The binder covers a mostly helical surface of a MarR family transcriptional regulator from Chthonomonas, where exposed leucines lie among a tyrosine, histidines and lysines. Structures and binding effects here all come from prediction, with nothing measured at the bench.

Target sequence: MKTKRNLLRDEDLARSIRERMEEDDLCTLLAIENLVHLLRAHKVIYEALAARLVEWELSPAHYNFLVVLYKAPDKQRQMSDIGEHMNVAVSPSNITKLADALERRGLIRRKACAHDRRVVLAELTEEGEALIKTLMPEQYRWIRHLWRELSEEERRMLTHLLLKLRQSVEKTLLETGIERSLPICEVRTEE

Starting minibinder, 89 residues: GGIFDVLREFLKDPENARNFFAHLQDMSDEIEVNMITDDAEVDALIEDFLDKAVPSFSEEDREELREEMRRGYRENGPLIQLYFIIKLL

The binder's second helix and the loop after it lie against target N94, K97, L98 and the stretch from E57 to H62. Its fourth and fifth helices, with their connecting loop, cover target L39, H42, K43 and Y46. Every replacement is made in the binder, on the best design so far.

The first design, Q25K, changes a second-helix glutamine that has no steady hold on the target. Predicted binding is essentially unchanged. The lysine hydrogen-bonds to the backbone of target A89, and binder L79 picks up target K43, but neither brings a clear benefit, so Q25 stays.

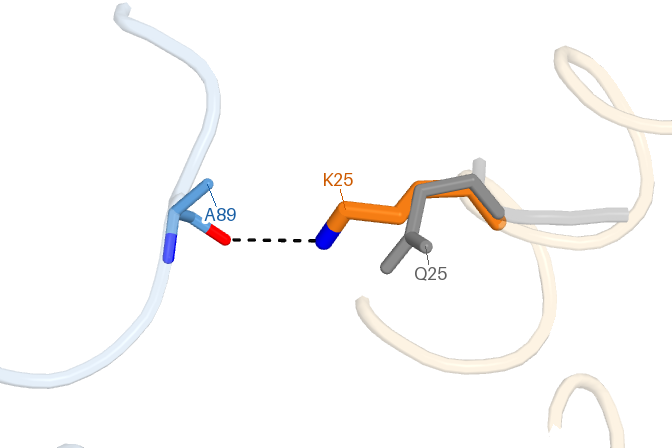
Q25K beside target A89, with the old side chain gray, the new one orange and the target's residues blue. Throughout, dashed lines are the polar contacts of just the one model drawn; the text counts only contacts that most of the models share.

D29G removes a side chain that rests against target N94, one turn along the same helix. The modelled interaction is about as strong as before. Glycine only grazes N94, which suggests that the aspartate's packing contributes little, and the replacement is not kept.

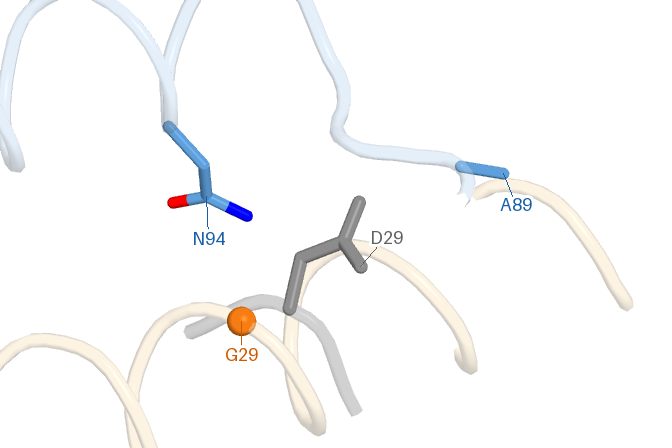
D29G with target A89 and N94.

E75W, N76E and P78W come together around the end of the fourth helix. Binder E75 hydrogen-bonds through its backbone to target K43, N76 leans on that lysine, and P78 sits against target Y46. This design is a far poorer predicted binder, with no reliable placement on the target. Two tryptophans may crowd the turn, or losing proline may loosen it, but the effects cannot be separated.

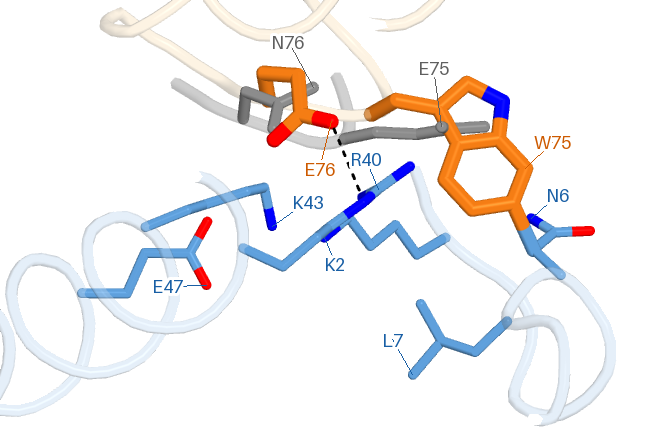
E75W and N76E near target R40, K43 and E47.

V33Q replaces a second-helix valine nestled among target N94, K97 and L98. It is predicted to weaken binding greatly, and the binder's position becomes uncertain. The leucine and the hydrocarbon stem of the lysine probably favor a nonpolar neighbor, whereas a glutamine amide would give up water there with little in return.

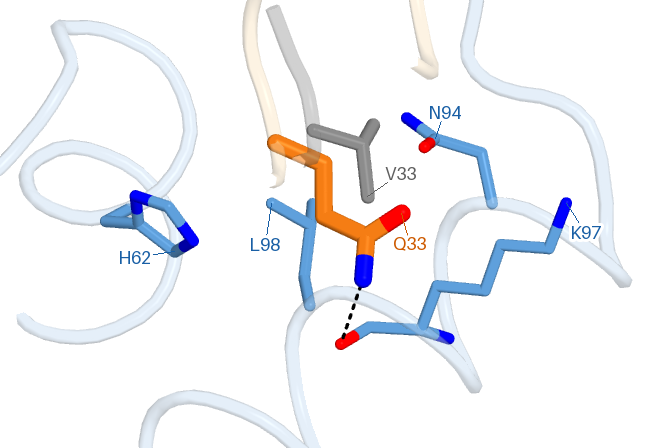
V33Q among target H62, N94, K97 and L98.

In the fifth helix, I86P replaces an isoleucine lying against target L39. The modelled interaction gets weaker, and no trustworthy arrangement emerges. Proline lacks the backbone NH that a helix needs, so it may distort this segment as well as cost a hydrophobic contact.

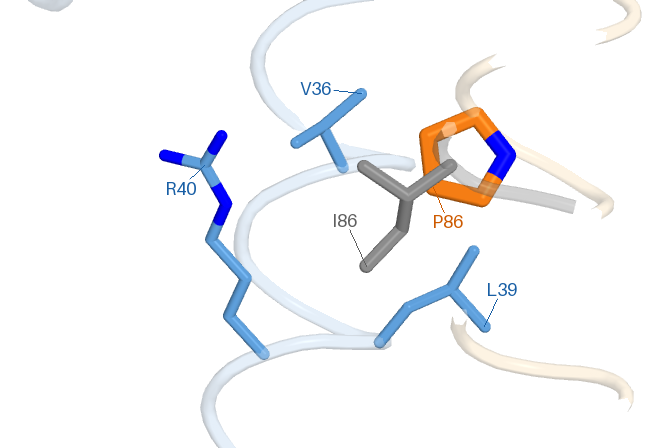
I86P near target V36, L39 and R40.

L79I alters the loop leucine that touches target H42 and Y46. The result is a poorer predicted binder. Isoleucine keeps H42 and meets K43 but loses Y46. It is just as hydrophobic as leucine, so shape is the likely issue, with its branch closer to the backbone.

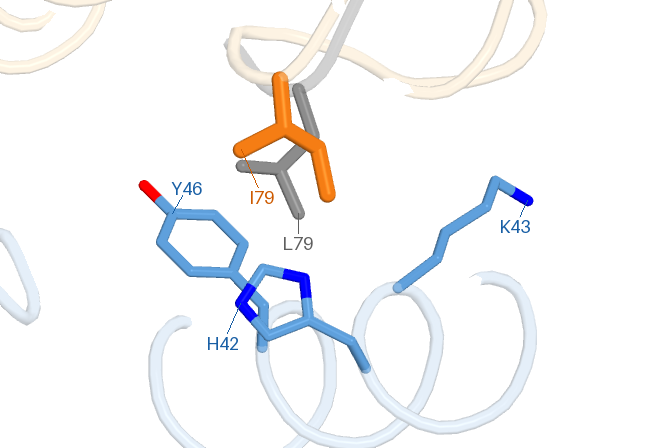
L79I with target H42, K43 and Y46.

L82F puts an aromatic ring in place of the fifth-helix leucine that lies on target H42 and K43. Predicted binding hardly moves. Phenylalanine stays on H42 and trades K43 for L39, so extra nonpolar bulk seems to be accommodated without reward. It is not carried forward.

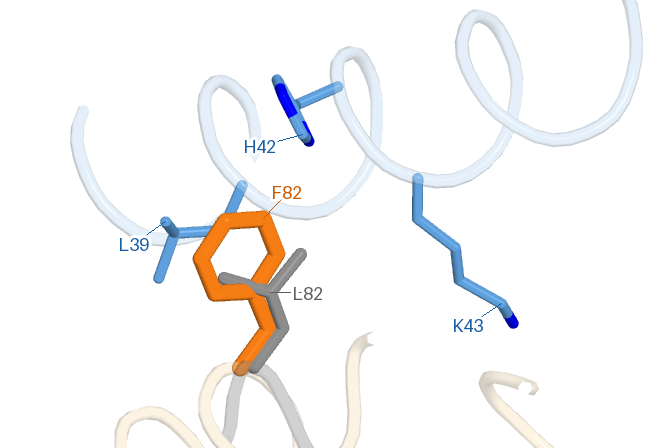
L82F with target L39, H42 and K43.

E75Q, N76L and L82K change three residues that all touch target K43, with L82 also touching H42. The modelled interaction gets much weaker, and the binder has no dependable position. Removing an acid and adding a lysine near K43 could be electrostatically unfavorable, though no single replacement can be blamed.

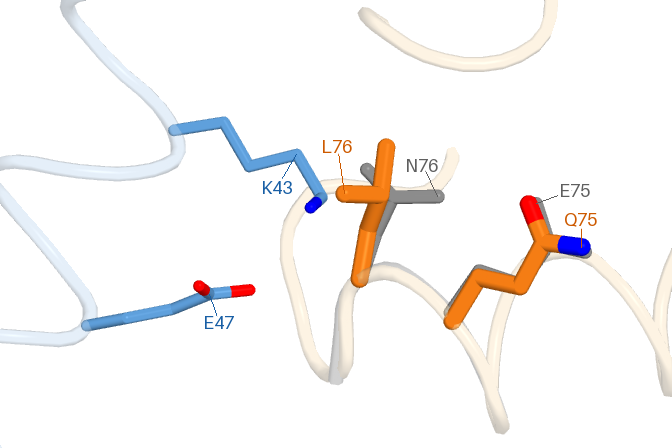
E75Q and N76L near target K43 and E47, with the variant laid onto the earlier design's pose.

The next design combines D29E, E32P and I86F. Binder D29 touches target N94, and I86 touches target L39. E32, in the second helix, fits against target Y46, S59 and A61, hydrogen-bonding to the tyrosine and to the alanine's backbone. Together the replacements are predicted to weaken binding sharply, leaving the complex poorly defined. Proline is a plausible culprit, since it removes the hydrogen-bonding side chain and strains a helix, but the other two may contribute.

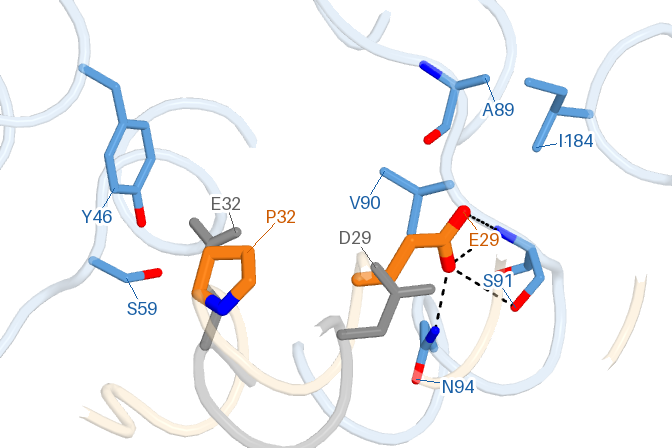
E32P and D29E near target Y46, S59, S91 and N94.

E32F changes only that glutamate, with its contacts to target Y46, S59 and A61. This is a much poorer predicted binder, and it cannot be placed with confidence. A phenyl ring cannot accept the carboxylate's hydrogen bonds and is probably too bulky for the niche.

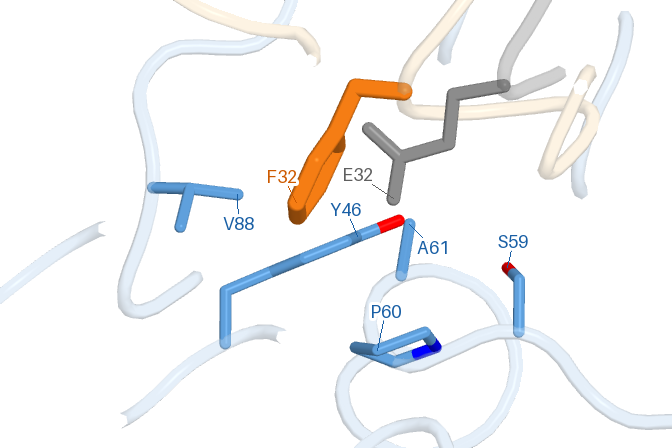
E32F with target Y46, S59, P60 and A61.

E67K reverses a charge on the fourth helix, at a residue with no lasting target contact. The modelled interaction stays about level. The lysine makes no steady contact either, as suits a position away from the interface, and E67 is retained.

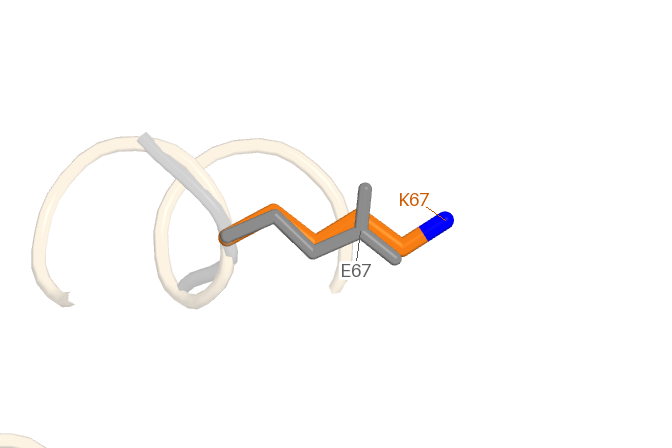
E67K, with no target residue close enough to be drawn.

L79S shrinks the leucine that bridges target H42 and Y46. Binding is predicted to weaken, and the docking becomes unreliable. Serine is presumably too short and polar to cover the two rings, which agrees with the isoleucine result in pointing to a need for well-fitted nonpolar contact.

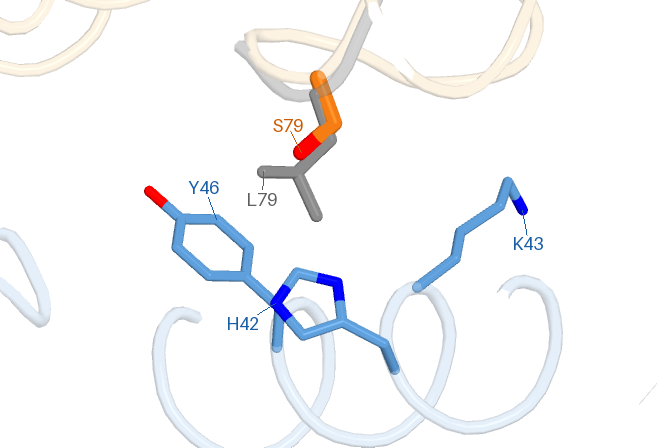
L79S with target H42, K43 and Y46.

D29H, E32V and P78I replace the aspartate on target N94, the glutamate at target Y46, S59 and A61, and the proline on Y46. The design is a far poorer predicted binder, without a credible binding position. Losing the E32 carboxylate may again matter, although the accompanying replacements prevent a firm assignment.

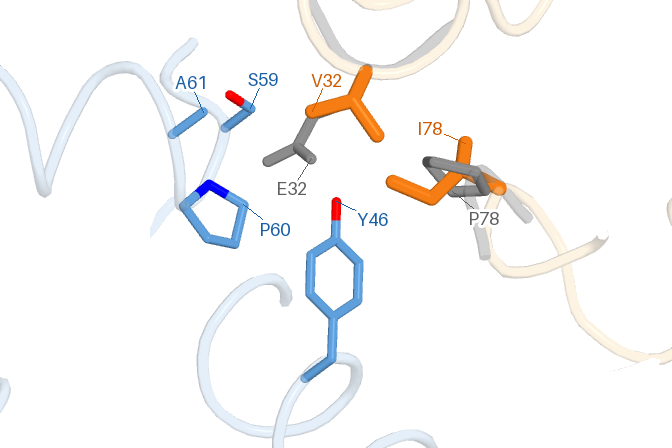
E32V and P78I near target Y46, S59, P60 and A61, with the variant laid onto the earlier design's pose.

L79W, L82Q and I86V rework the residues that touch, respectively, target H42 and Y46, H42 and K43, and L39. The modelled interaction gets weaker. Tryptophan keeps both ring contacts, and glutamine reaches L39 and hydrogen-bonds to H42. Valine, however, scarcely reaches L39, and binder L89 loses its contact with target L35. Thinner packing toward the binder's C-terminus may outweigh the new hydrogen bond.

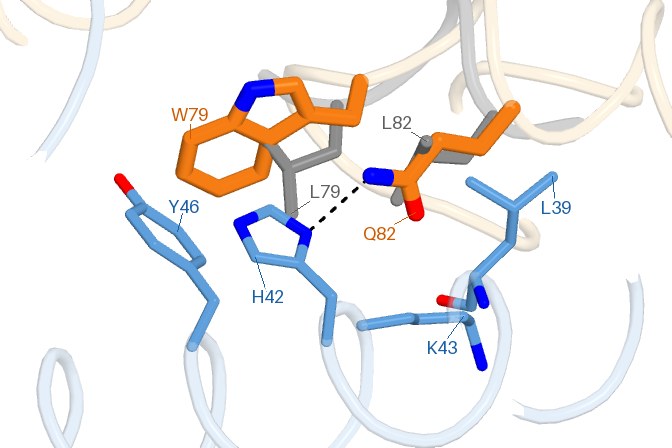
L79W and L82Q with target L39, H42, K43 and Y46.

L82E puts an acid in place of the leucine on target H42 and K43. It is predicted to strengthen binding greatly and becomes the best design so far. The glutamate lies against target L39 and H42 and hydrogen-bonds to the histidine. Elsewhere, binder L79 gains target K43, and binder D29 hydrogen-bonds to the backbone of target S91.

Phenylalanine reached the same two residues without benefit, so the polar tip probably matters. Glutamine also bonded to H42, but came with two other replacements that may have masked a gain. Negative charge could help too, since target R40 and K43 make this helix locally basic, although no salt bridge from E82 appears.

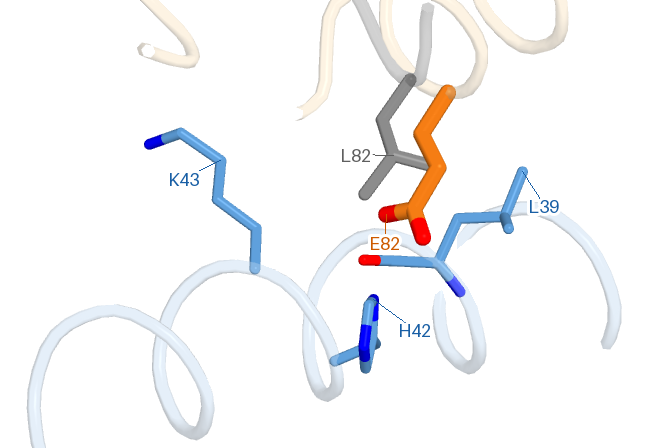
L82E with target L39, H42 and K43.

With E82 in place, the next design adds H23A, V33I and R74K. Binder H23 and R74 have no steady target contacts, while V33 sits among target N94, K97 and L98 and, in this model, hydrogen-bonds through its backbone to target H62. The combination is a better predicted binder, and all three replacements are carried forward.

Isoleucine keeps the valine's contacts, and A23 and K74 stay clear of the target. Binder E32 gains a backbone hydrogen bond to target S59 while losing its side-chain bonds to S59 and Y46. An extra methylene may fill the site at 33 better, or alanine may steady the second helix, but the contacts do not settle which replacement helps.

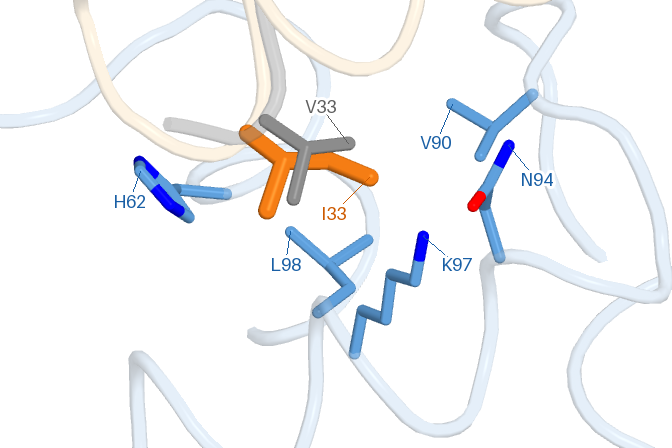
V33I among target H62, V90, N94, K97 and L98.

E30N, E75K and N76D change the second-helix glutamate that forms a salt bridge with target K97 and the two fourth-helix residues on target K43. This set is predicted to weaken binding and is dropped. D76 makes a new salt bridge with K43, but N30 only brushes K97, K75 only brushes K43, and binder E32 loses its backbone bond to target S59. Those losses, with a new positive charge near K43, may outweigh the added ion pair.

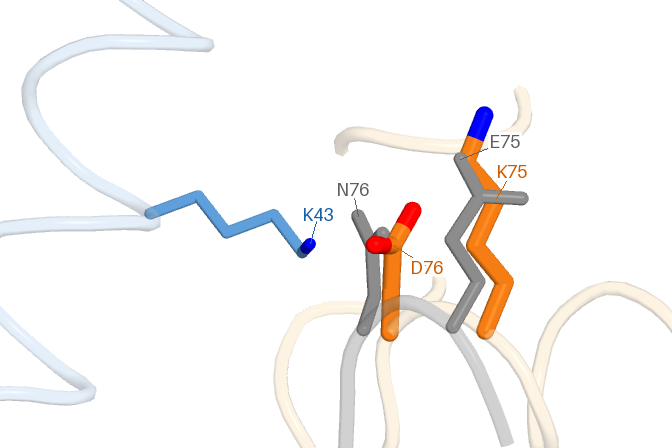
N76D and E75K beside target K43.

The best design overall carries H23A, V33I, R74K and L82E. It is a far better predicted binder than the start, with a confidently modelled interface.

Final sequence: GGIFDVLREFLKDPENARNFFAALQDMSDEIEINMITDDAEVDALIEDFLDKAVPSFSEEDREELREEMRRGYKENGPLIQEYFIIKLL

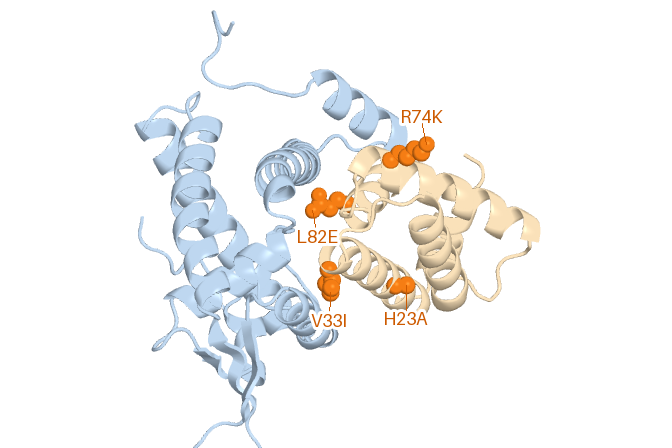
The final complex, with the target pale blue, the binder pale orange and the side chains that differ from the start as orange spheres.

The predictions favor a binder that joins fitted nonpolar contacts with a few well-placed acids. On one side, they favor isoleucine or valine at binder position 33 against target K97 and L98, and glutamate at 32 beside target S59 and A61. E30 pairs with target K97 and M35 covers target L58 and H62, though neither was varied alone. On the other side, they favor glutamate at 82 bonding to target H42, the largest gain from one replacement, with leucine at 79 spanning target H42 and Y46 and isoleucine at 86 on target L39.

Binder positions 25, 29 and 67 tolerate the single replacements tried. The predictions argue against glutamine at 33, an aromatic ring at 32, a smaller or differently branched residue at 79, and proline in the contacting helices. Less certainly, since the evidence comes from combined replacements, they also discourage positive charge near target K43.